# Nanobody changes at a helical surface of chorismate mutase

The starting design was a nanobody (VHH) set against a mostly helical surface of chorismate mutase from Bacteroidia. All structures and effects on binding described here were predicted by computation, not measured in a laboratory.

Target sequence: MKLTDPKECISAEEIRNQIDKIDKQIIALYGERHKYVEEIVRFKDDEEGIIAHDRKKQVISDRRKWAEENGLDAGTFEKMYQILIENNIKRELELLKKKKSGII

Starting nanobody: QVQLQESGGGLVQPGGSLRLSCAASGFTISEYDMSWVRQAPGEGREWVSDIFSVTSIIFYADSVKGRFTIARDNVKNTLYLLMDSLKSDDTAVYYCARFDWSADSDDLDDTVHWGQGTQVTVSS

Co-folded model of the target and the binder:
């Protein structure tokens, strides 16, 4: 993907277009990530393994650190990944229920 | 200052019921992931139930599913655990737990604010 350098953009519209290109790729990567969220259920035997409080702490801690390393607000990424993880847990619990009943 | 005060424990017969309360002060209970955790004598801590702040998703350990109910009263700033059909295996100290995911430690135990616990004893 080719982006125009932020300092070379000559209008707000041009800036917004670059942001749109970036966000589209970010969302596509979240789509790829979601495939792994679903597949990990093959290795989970019960709800405790999905809820995994230790893993949730590790994920959030790392994303806070990575945000700071990239000049971003850690608190923002903490909240984003809380939302993401909690919804992923919900999906994994749905898949676990199907796995236990023999559907998948 | 963050405080969690558990109450409602006691001695109960098998098949009985109890309601545990966790009165929270120093924070708004609906803004944090909250859990009930129990510890039987000589054993590690066993997670019992969660209620998540952002999604309000509720989850139970298999050992208590269908018998226990977690509830949050935002007006009273209080977390509850309604315990029905109690068994001897439910005997433990029950702790209310608040998760602070922003804590500056990789250790989960440093992330959690614990109450003092309330004893539940199920005996015939």
């Amino acid at each position: 993907m080719k982006l125009t350098d932020p300092k070379e953009c000559i209008s707000a519209e041009e800036i917004r277009n670059q942001i749109d290109k970036i966000d589209k790729q970010i969302i596509a990567l979240y789509g790829e990530r979601h495939k792994y969220v679903e597949e990990i259920v093959r290795f989970k035997d019960d709800e405790e393994g999905i809820i995994a409080h230790d893993r949730k702490k590790q994920v959030i801690s790392d994303r806070r650190k990575w945000a700071e390393e990239n000049g971003l607000d850690a608190g923002t990424f903490e909240k984003m990944y809380q939302i993401l993880i909690e919804n992923n847990i919900k999906r994994e619990l749905e898949l676990l229920k199907k796995k236990k009943s023999g559907i998948i | 200052q963050v405080q969690l005060q558990e109450s409602g424990g006691g001695l109960v017969q098998p098949g009985g019921s109890l309601r545990l309360s966790c009165a929270a002060s120093g924070f708004t209970i609906s803004e944090y992931d909250m859990s009930w955790v129990r510890q039987a004598p000589g054993e590690g801590r066993e997670w019992v139930s969660d209620i998540f702040s952002v999604t309000s998703i509720i989850f139970y350990a298999d050992s208590v599913k269908g018998r226990f109910t977690i509830a949050r009263d935002n007006v009273k700033n209080t977390l509850y655990l309604l315990m029905d059909s109690l068994k001897s295996d439910d005997t433990a100290v029950y702790y209310c737990a608040r998760f602070d995911w922003s804590a500056d430690s990789d250790d989960l135990d440093d992330t959690v604010h614990w109450g003092q616990g309330t004893q539940v004893t199920v005996s015939s």

Numbering runs sequentially along each chain rather than by an antibody scheme. The binder's CDR2 loop lay across target Ile83, Glu86, Lys90 and Leu93. In CDR3, binder Trp101 rested against target Lys56, Lys57, Ile60, Glu78 and Gln82, while the loop's backbone hydrogen-bonded to Lys57. Binder Trp47, Asp50, Phe99 and Leu108 gathered around target His53.

## The CDR2 face

The first mutant had tyrosine in place of binder Val54; predicted binding held steady. The larger ring leaned on target Ile83 just as valine had, and binder Thr111 lost its hydrogen bond to target Lys57. The starting design remained the parent, the best design so far and the base for new changes.

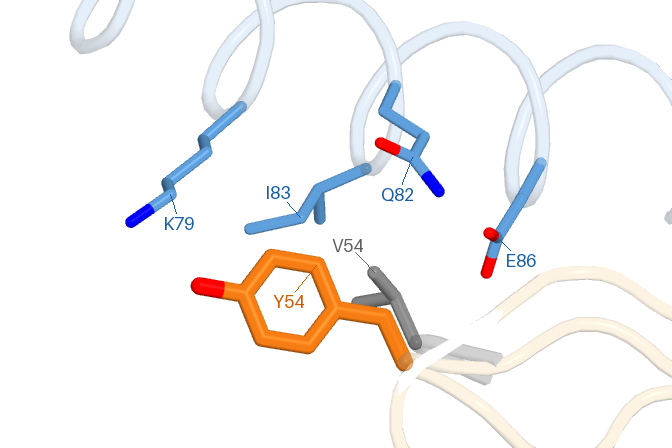
Tyrosine (orange) in place of binder Val54 (gray), with target Lys79, Gln82, Ile83 and Glu86 in blue. Throughout, dashed lines are the polar contacts of just the one model drawn; only those that persist from model to model count as bonds in the text.

Leucine in place of binder Phe59, versus the parent, was modelled as stronger. The ring had touched target Glu47, Ile51 and Leu93, whereas leucine met Ile89, Lys90 and Leu93. A smaller, branched side chain may have fitted these aliphatic surfaces better, even though binder Lys65 lost its salt bridge to target Glu47. Leu59 was kept.

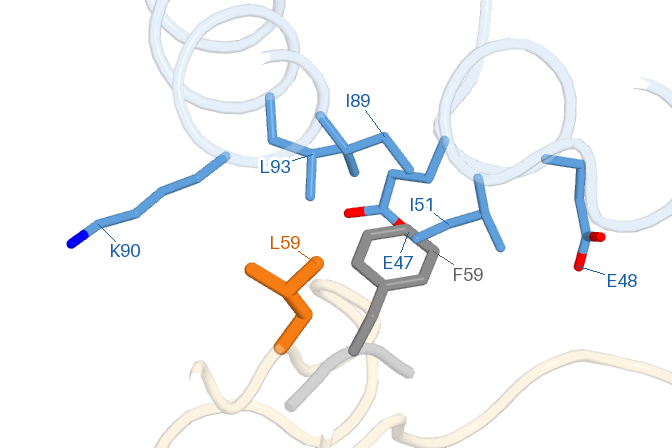
Leucine in place of binder Phe59, near target Glu47, Ile51, Ile89, Lys90 and Leu93.

Against that parent, methionine in place of binder Phe52 was predicted to make a better binder. Phenylalanine had rested only on target Glu86; methionine also reached Ile51 and Ile89, probably because its flexible chain could bend toward hydrophobic surface that a rigid ring missed. Met52 was kept, and in this new parent binder Leu59 touched target Glu47, Ile50, Ile51, Ile89 and Leu93.

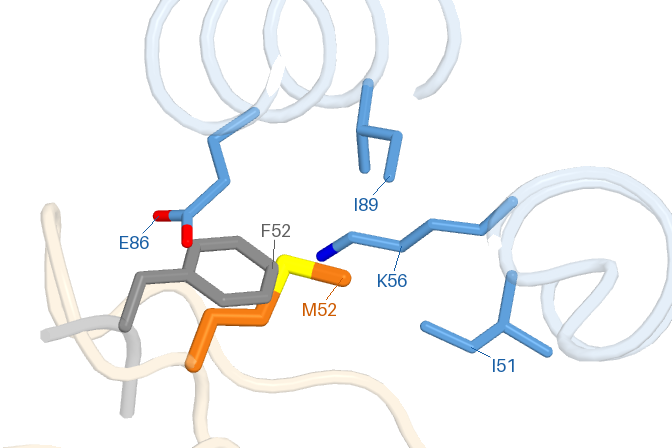
Methionine in place of binder Phe52, with target Ile51, Lys56, Glu86 and Ile89.

## CDR3 and the hydrophobic patch under CDR2

Carrying serine in place of Asp50, methionine in place of Leu59, serine in place of Trp101 and tyrosine in place of Leu108, the binder was expected to be weaker than the parent. Its pose shifted. Ser50 lacked the hydrogen bond to target His53, Met59 touched only target Lys90 and Leu93, Ser101 merely grazed the helix that tryptophan had covered, and Tyr108 found no lasting partner. No single change could be blamed, and none was kept.

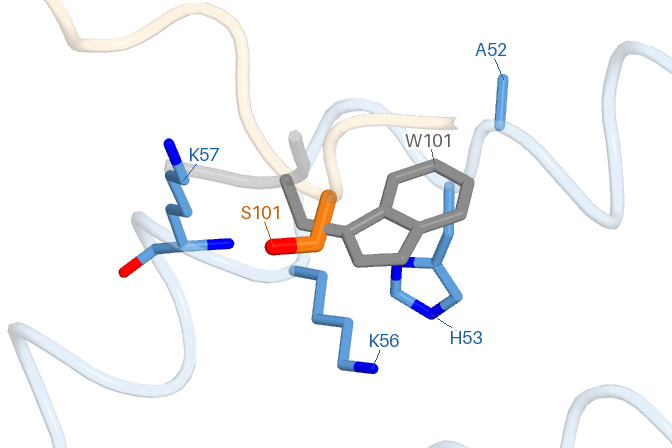
Serine in place of binder Trp101, with the old binder laid onto the new pose, beside target Ala52, His53, Lys56 and Lys57.

Tyrosine was tried in place of binder Ser102; computed binding dropped sharply. Serine had only brushed target Arg64 and Glu78, and the mutant could not be placed reliably on the target. The ring may have been too bulky for this part of the loop. Ser102 stayed.

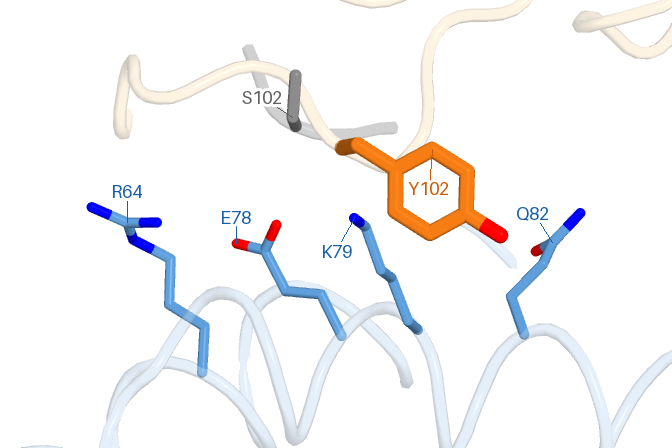
Tyrosine in place of binder Ser102, with target Arg64, Glu78, Lys79 and Gln82.

Glutamate in place of binder Asp107 was modelled as equivalent to the parent. Either acid scarcely reached target Lys57, and a new salt bridge from binder Asp106 to target Lys65 brought no evident benefit. The parent stood.

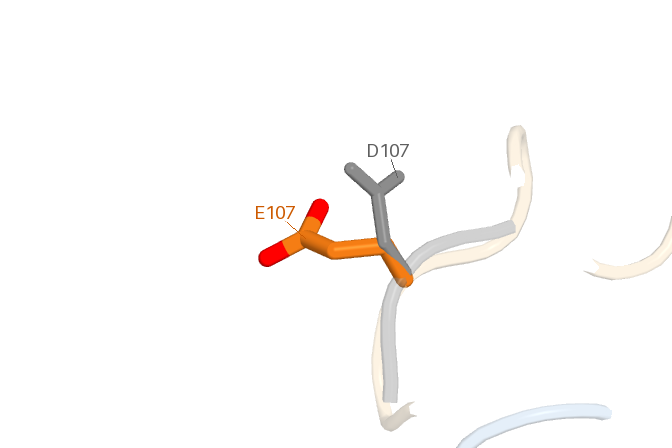
Glutamate in place of binder Asp107, with no target residue close enough to draw.

Against the parent, phenylalanine in place of Leu59 with proline in place of Asp106 was predicted to leave a far poorer binder. Phe59 lost leucine's contacts with target Glu47 and Ile50, and binder Trp47 came away from target Glu47 and Glu48. Proline, like aspartate, hardly met the target. The result agreed with the earlier preference for leucine, though proline might also have strained CDR3. Both changes were dropped.

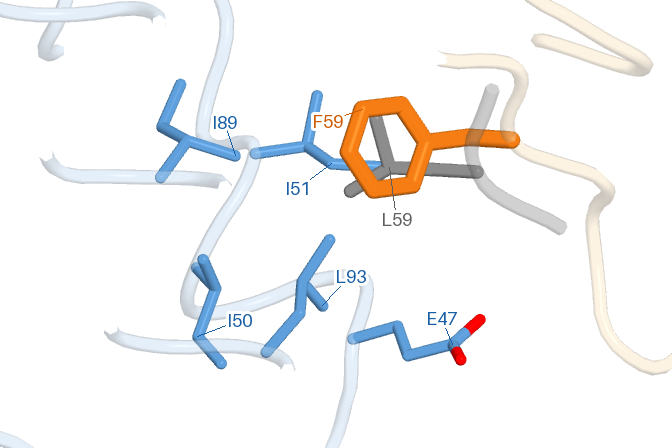
Phenylalanine in place of binder Leu59, among target Glu47, Ile50, Ile51, Ile89 and Leu93.

With aspartate in place of Ser102 and tyrosine in place of Leu108, the binder was expected to be much weaker than the parent. Leu108 had lain against target His53 and Asp54, but the mutant had no dependable pose to compare. Repulsion from target Glu78 and crowding at His53 were both possible causes. Neither change was kept.

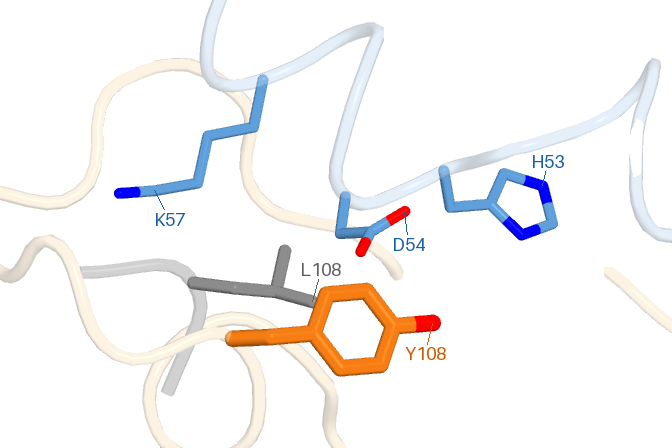
Tyrosine in place of binder Leu108, with target His53, Asp54 and Lys57.

The next mutant combined threonine in place of binder Ile57, phenylalanine in place of Leu59, proline in place of Asp106 and isoleucine in place of Leu108; predicted binding fell steeply. Ile108 still met target His53 and Asp54, but Thr57 only skimmed target Glu86 and Lys90, and binder Met52 left target Ile51 and Ile89. Looser hydrophobic packing plausibly contributed, and the set was discarded.

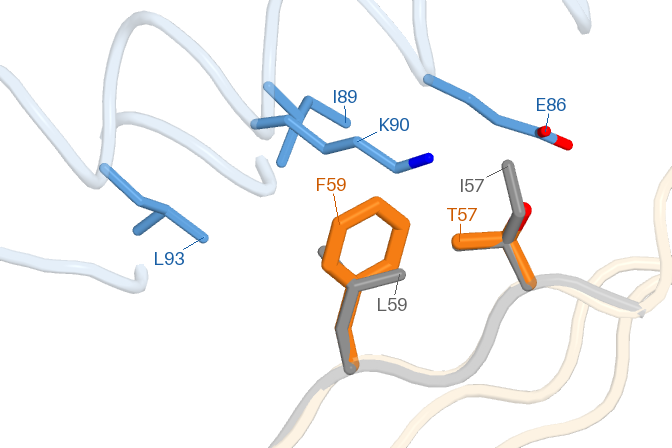
Phenylalanine in place of binder Leu59 and threonine in place of Ile57, with the old binder laid onto the new pose, near target Glu86, Ile89, Lys90 and Leu93.

## Around target Glu86, Glu78 and His53

Tyrosine in place of binder Val54 plus threonine in place of Ile57, versus the parent, was modelled as stronger. Tyr54 retained valine's contacts with target Glu86 and spread onto Gln82 and Ile83, while Thr57 gave up isoleucine's packing. Binder Ser53 gained a hydrogen bond to target Glu86. Tyrosine alone had been neutral in the starting design, so any benefit from it may have depended on Thr57 or the earlier CDR2 changes. The pair was carried forward.

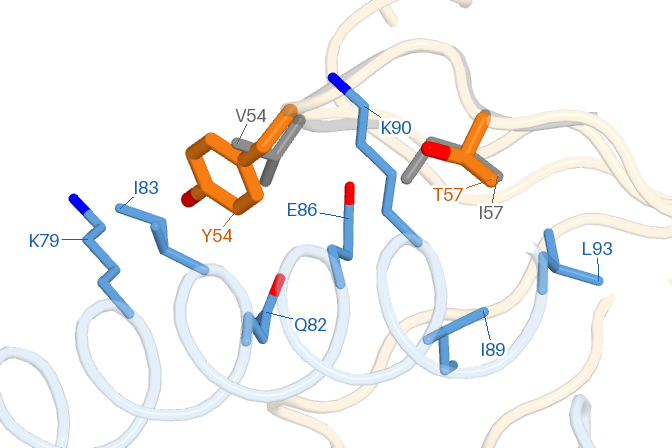
Tyrosine in place of binder Val54 and threonine in place of Ile57, along target Gln82, Ile83, Glu86, Ile89 and Lys90.

Against this parent, glycine in place of binder Ser102 was predicted to leave binding unchanged. Either residue hydrogen-bonded to target Glu78 through the backbone, suggesting that the side chain was dispensable. The parent was retained.

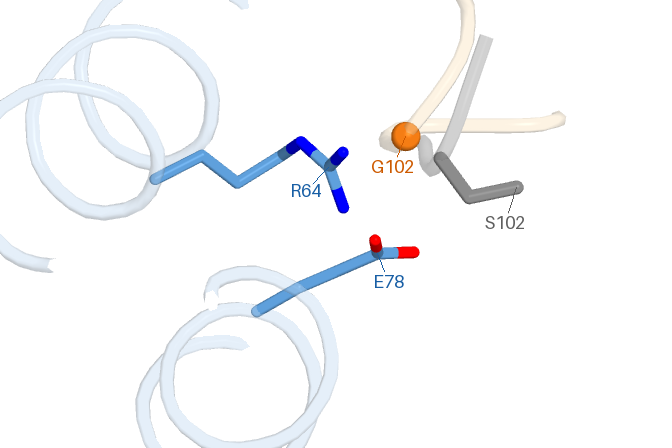
Glycine in place of binder Ser102, with target Arg64 and Glu78.

Carrying lysine in place of Phe99, the binder was expected to be far weaker than the parent. Ring packing on target His53 gave way to a hydrogen bond, which probably could not repay the lost aromatic surface and the cost of shielding a charge from water. Phe99 stayed.

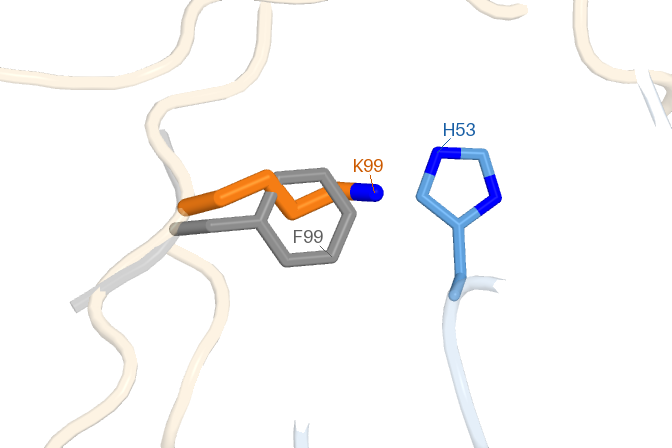
Lysine in place of binder Phe99, beside target His53.

Asparagine was tried in place of binder Asp107; computed binding held level. Like aspartate and glutamate, it sat at the fringe of target Lys57, where charge seemed to matter little. The parent did not change.

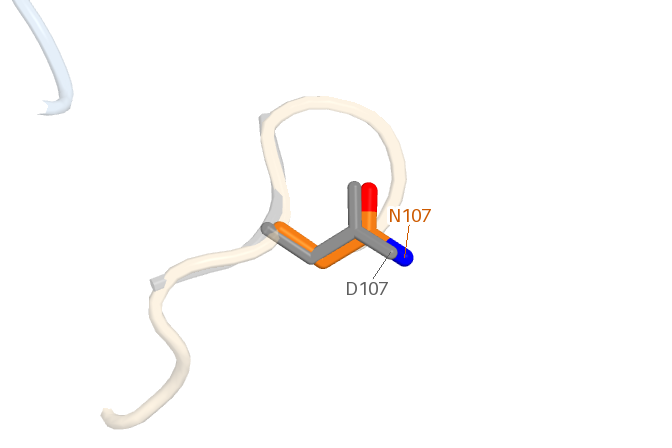
Asparagine in place of binder Asp107, with no target residue near enough to show.

A mutant with arginine in place of binder Thr55, glycine in place of Ser102, asparagine in place of Asp107 and isoleucine in place of Val112 was modelled as stronger than the parent. Arg55 kept the backbone hydrogen bond to target Glu86, but its side chain lay on target Lys90 instead. Binder Ser56 and Thr57 now hydrogen-bonded to Glu86, while Ser53 let go. Gly102 and Asn107 had each been neutral alone, and Ile112 made no steady contact. The reorganized CDR2 was therefore a plausible explanation, although arginine was never tested by itself. All four changes were kept.

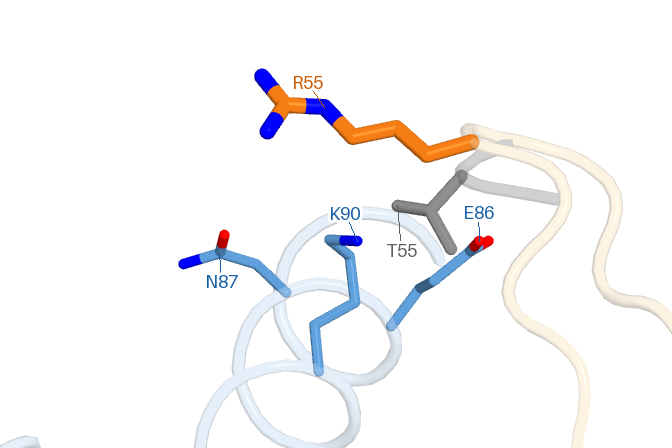
Arginine in place of binder Thr55, with target Glu86, Asn87 and Lys90.

## Packing at binder positions 59 and 101

Against the new parent, phenylalanine in place of Leu59 with serine in place of Asp106 was predicted to give a much poorer binder. The changes removed the leucine from its hydrophobic patch and the acid that paired with target Lys65. No trustworthy pose emerged to show which mattered more, and both changes were dropped.

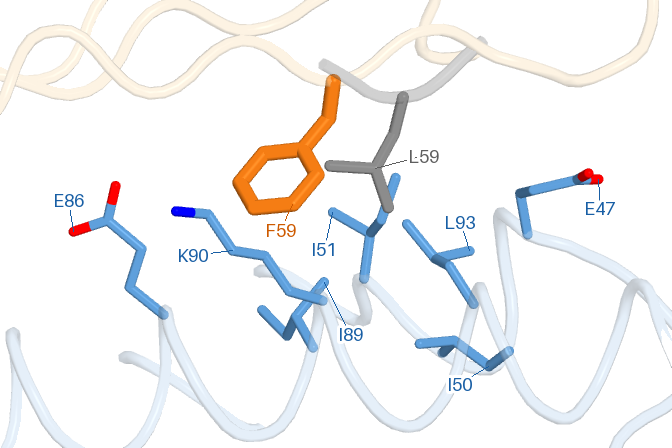
Phenylalanine in place of binder Leu59, near target Glu47, Ile50, Ile51, Ile89 and Leu93.

Carrying tryptophan in place of Tyr54 and serine in place of Trp101, the binder was expected to be far weaker than the parent. Tyr54 had rested on target Ile83, and Trp101 had spanned target His53, Lys56, Lys57, Ile60 and Gln82. Serine could hardly cover that surface, but the mutant's placement was uncertain and Trp54 may also have hurt. The parent stood.

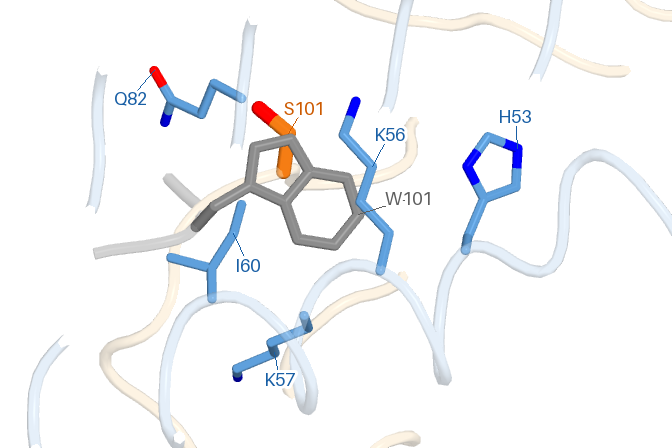
Serine in place of binder Trp101, with target His53, Lys56, Lys57, Ile60 and Gln82.

## The whole interface

The best design carried Met52, Tyr54, Arg55, Thr57, Leu59, Gly102, Asn107 and Ile112. It was predicted to bind far better than the starting nanobody, with a confidently modelled interface.

Final nanobody: QVQLQESGGGLVQPGGSLRLSCAASGFTISEYDMSWVRQAPGEGREWVSDIMSYRSTILYADSVKGRFTIARDNVKNTLYLLMDSLKSDDTAVYYCARFDWGADSDNLDDTIHWGQGTQVTVSS

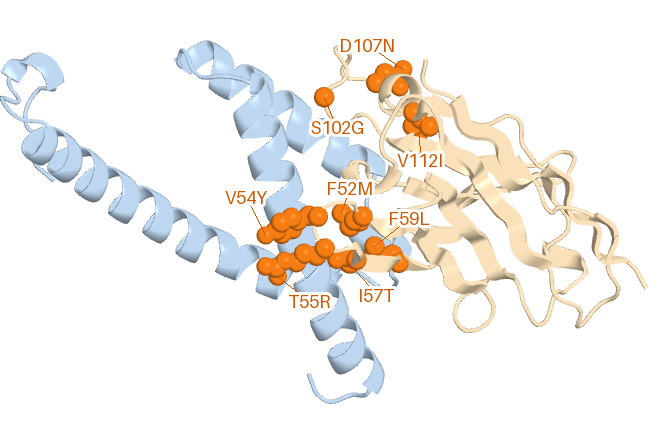
The final complex, with the target pale blue, the binder pale orange and side chains that differ from the start as orange spheres.

The predictions favored flexible or branched hydrophobic side chains on the patch around target Ile51, Ile89 and Leu93: methionine at binder position 52 and leucine at 59, each preferred to phenylalanine. They also favored a CDR2 that hydrogen-bonded to target Glu86, largely through its backbone, with Tyr54, Arg55 and Thr57 accepted only in combinations.

On target His53 and Lys57, the favored designs retained binder Asp50, aromatic Phe99 and Trp101, and aliphatic Leu108, though only Phe99 was tested alone. Binder position 102 suited a small, uncharged residue, while 107 tolerated an acid or an amide. The predictions argued directly against phenylalanine at 59, lysine at 99 and tyrosine at 102. Serine at 101, aspartate at 102, tyrosine at 108 and replacements for Asp106 appeared only in combinations predicted to bind worse, so they also looked worth avoiding, with less certainty.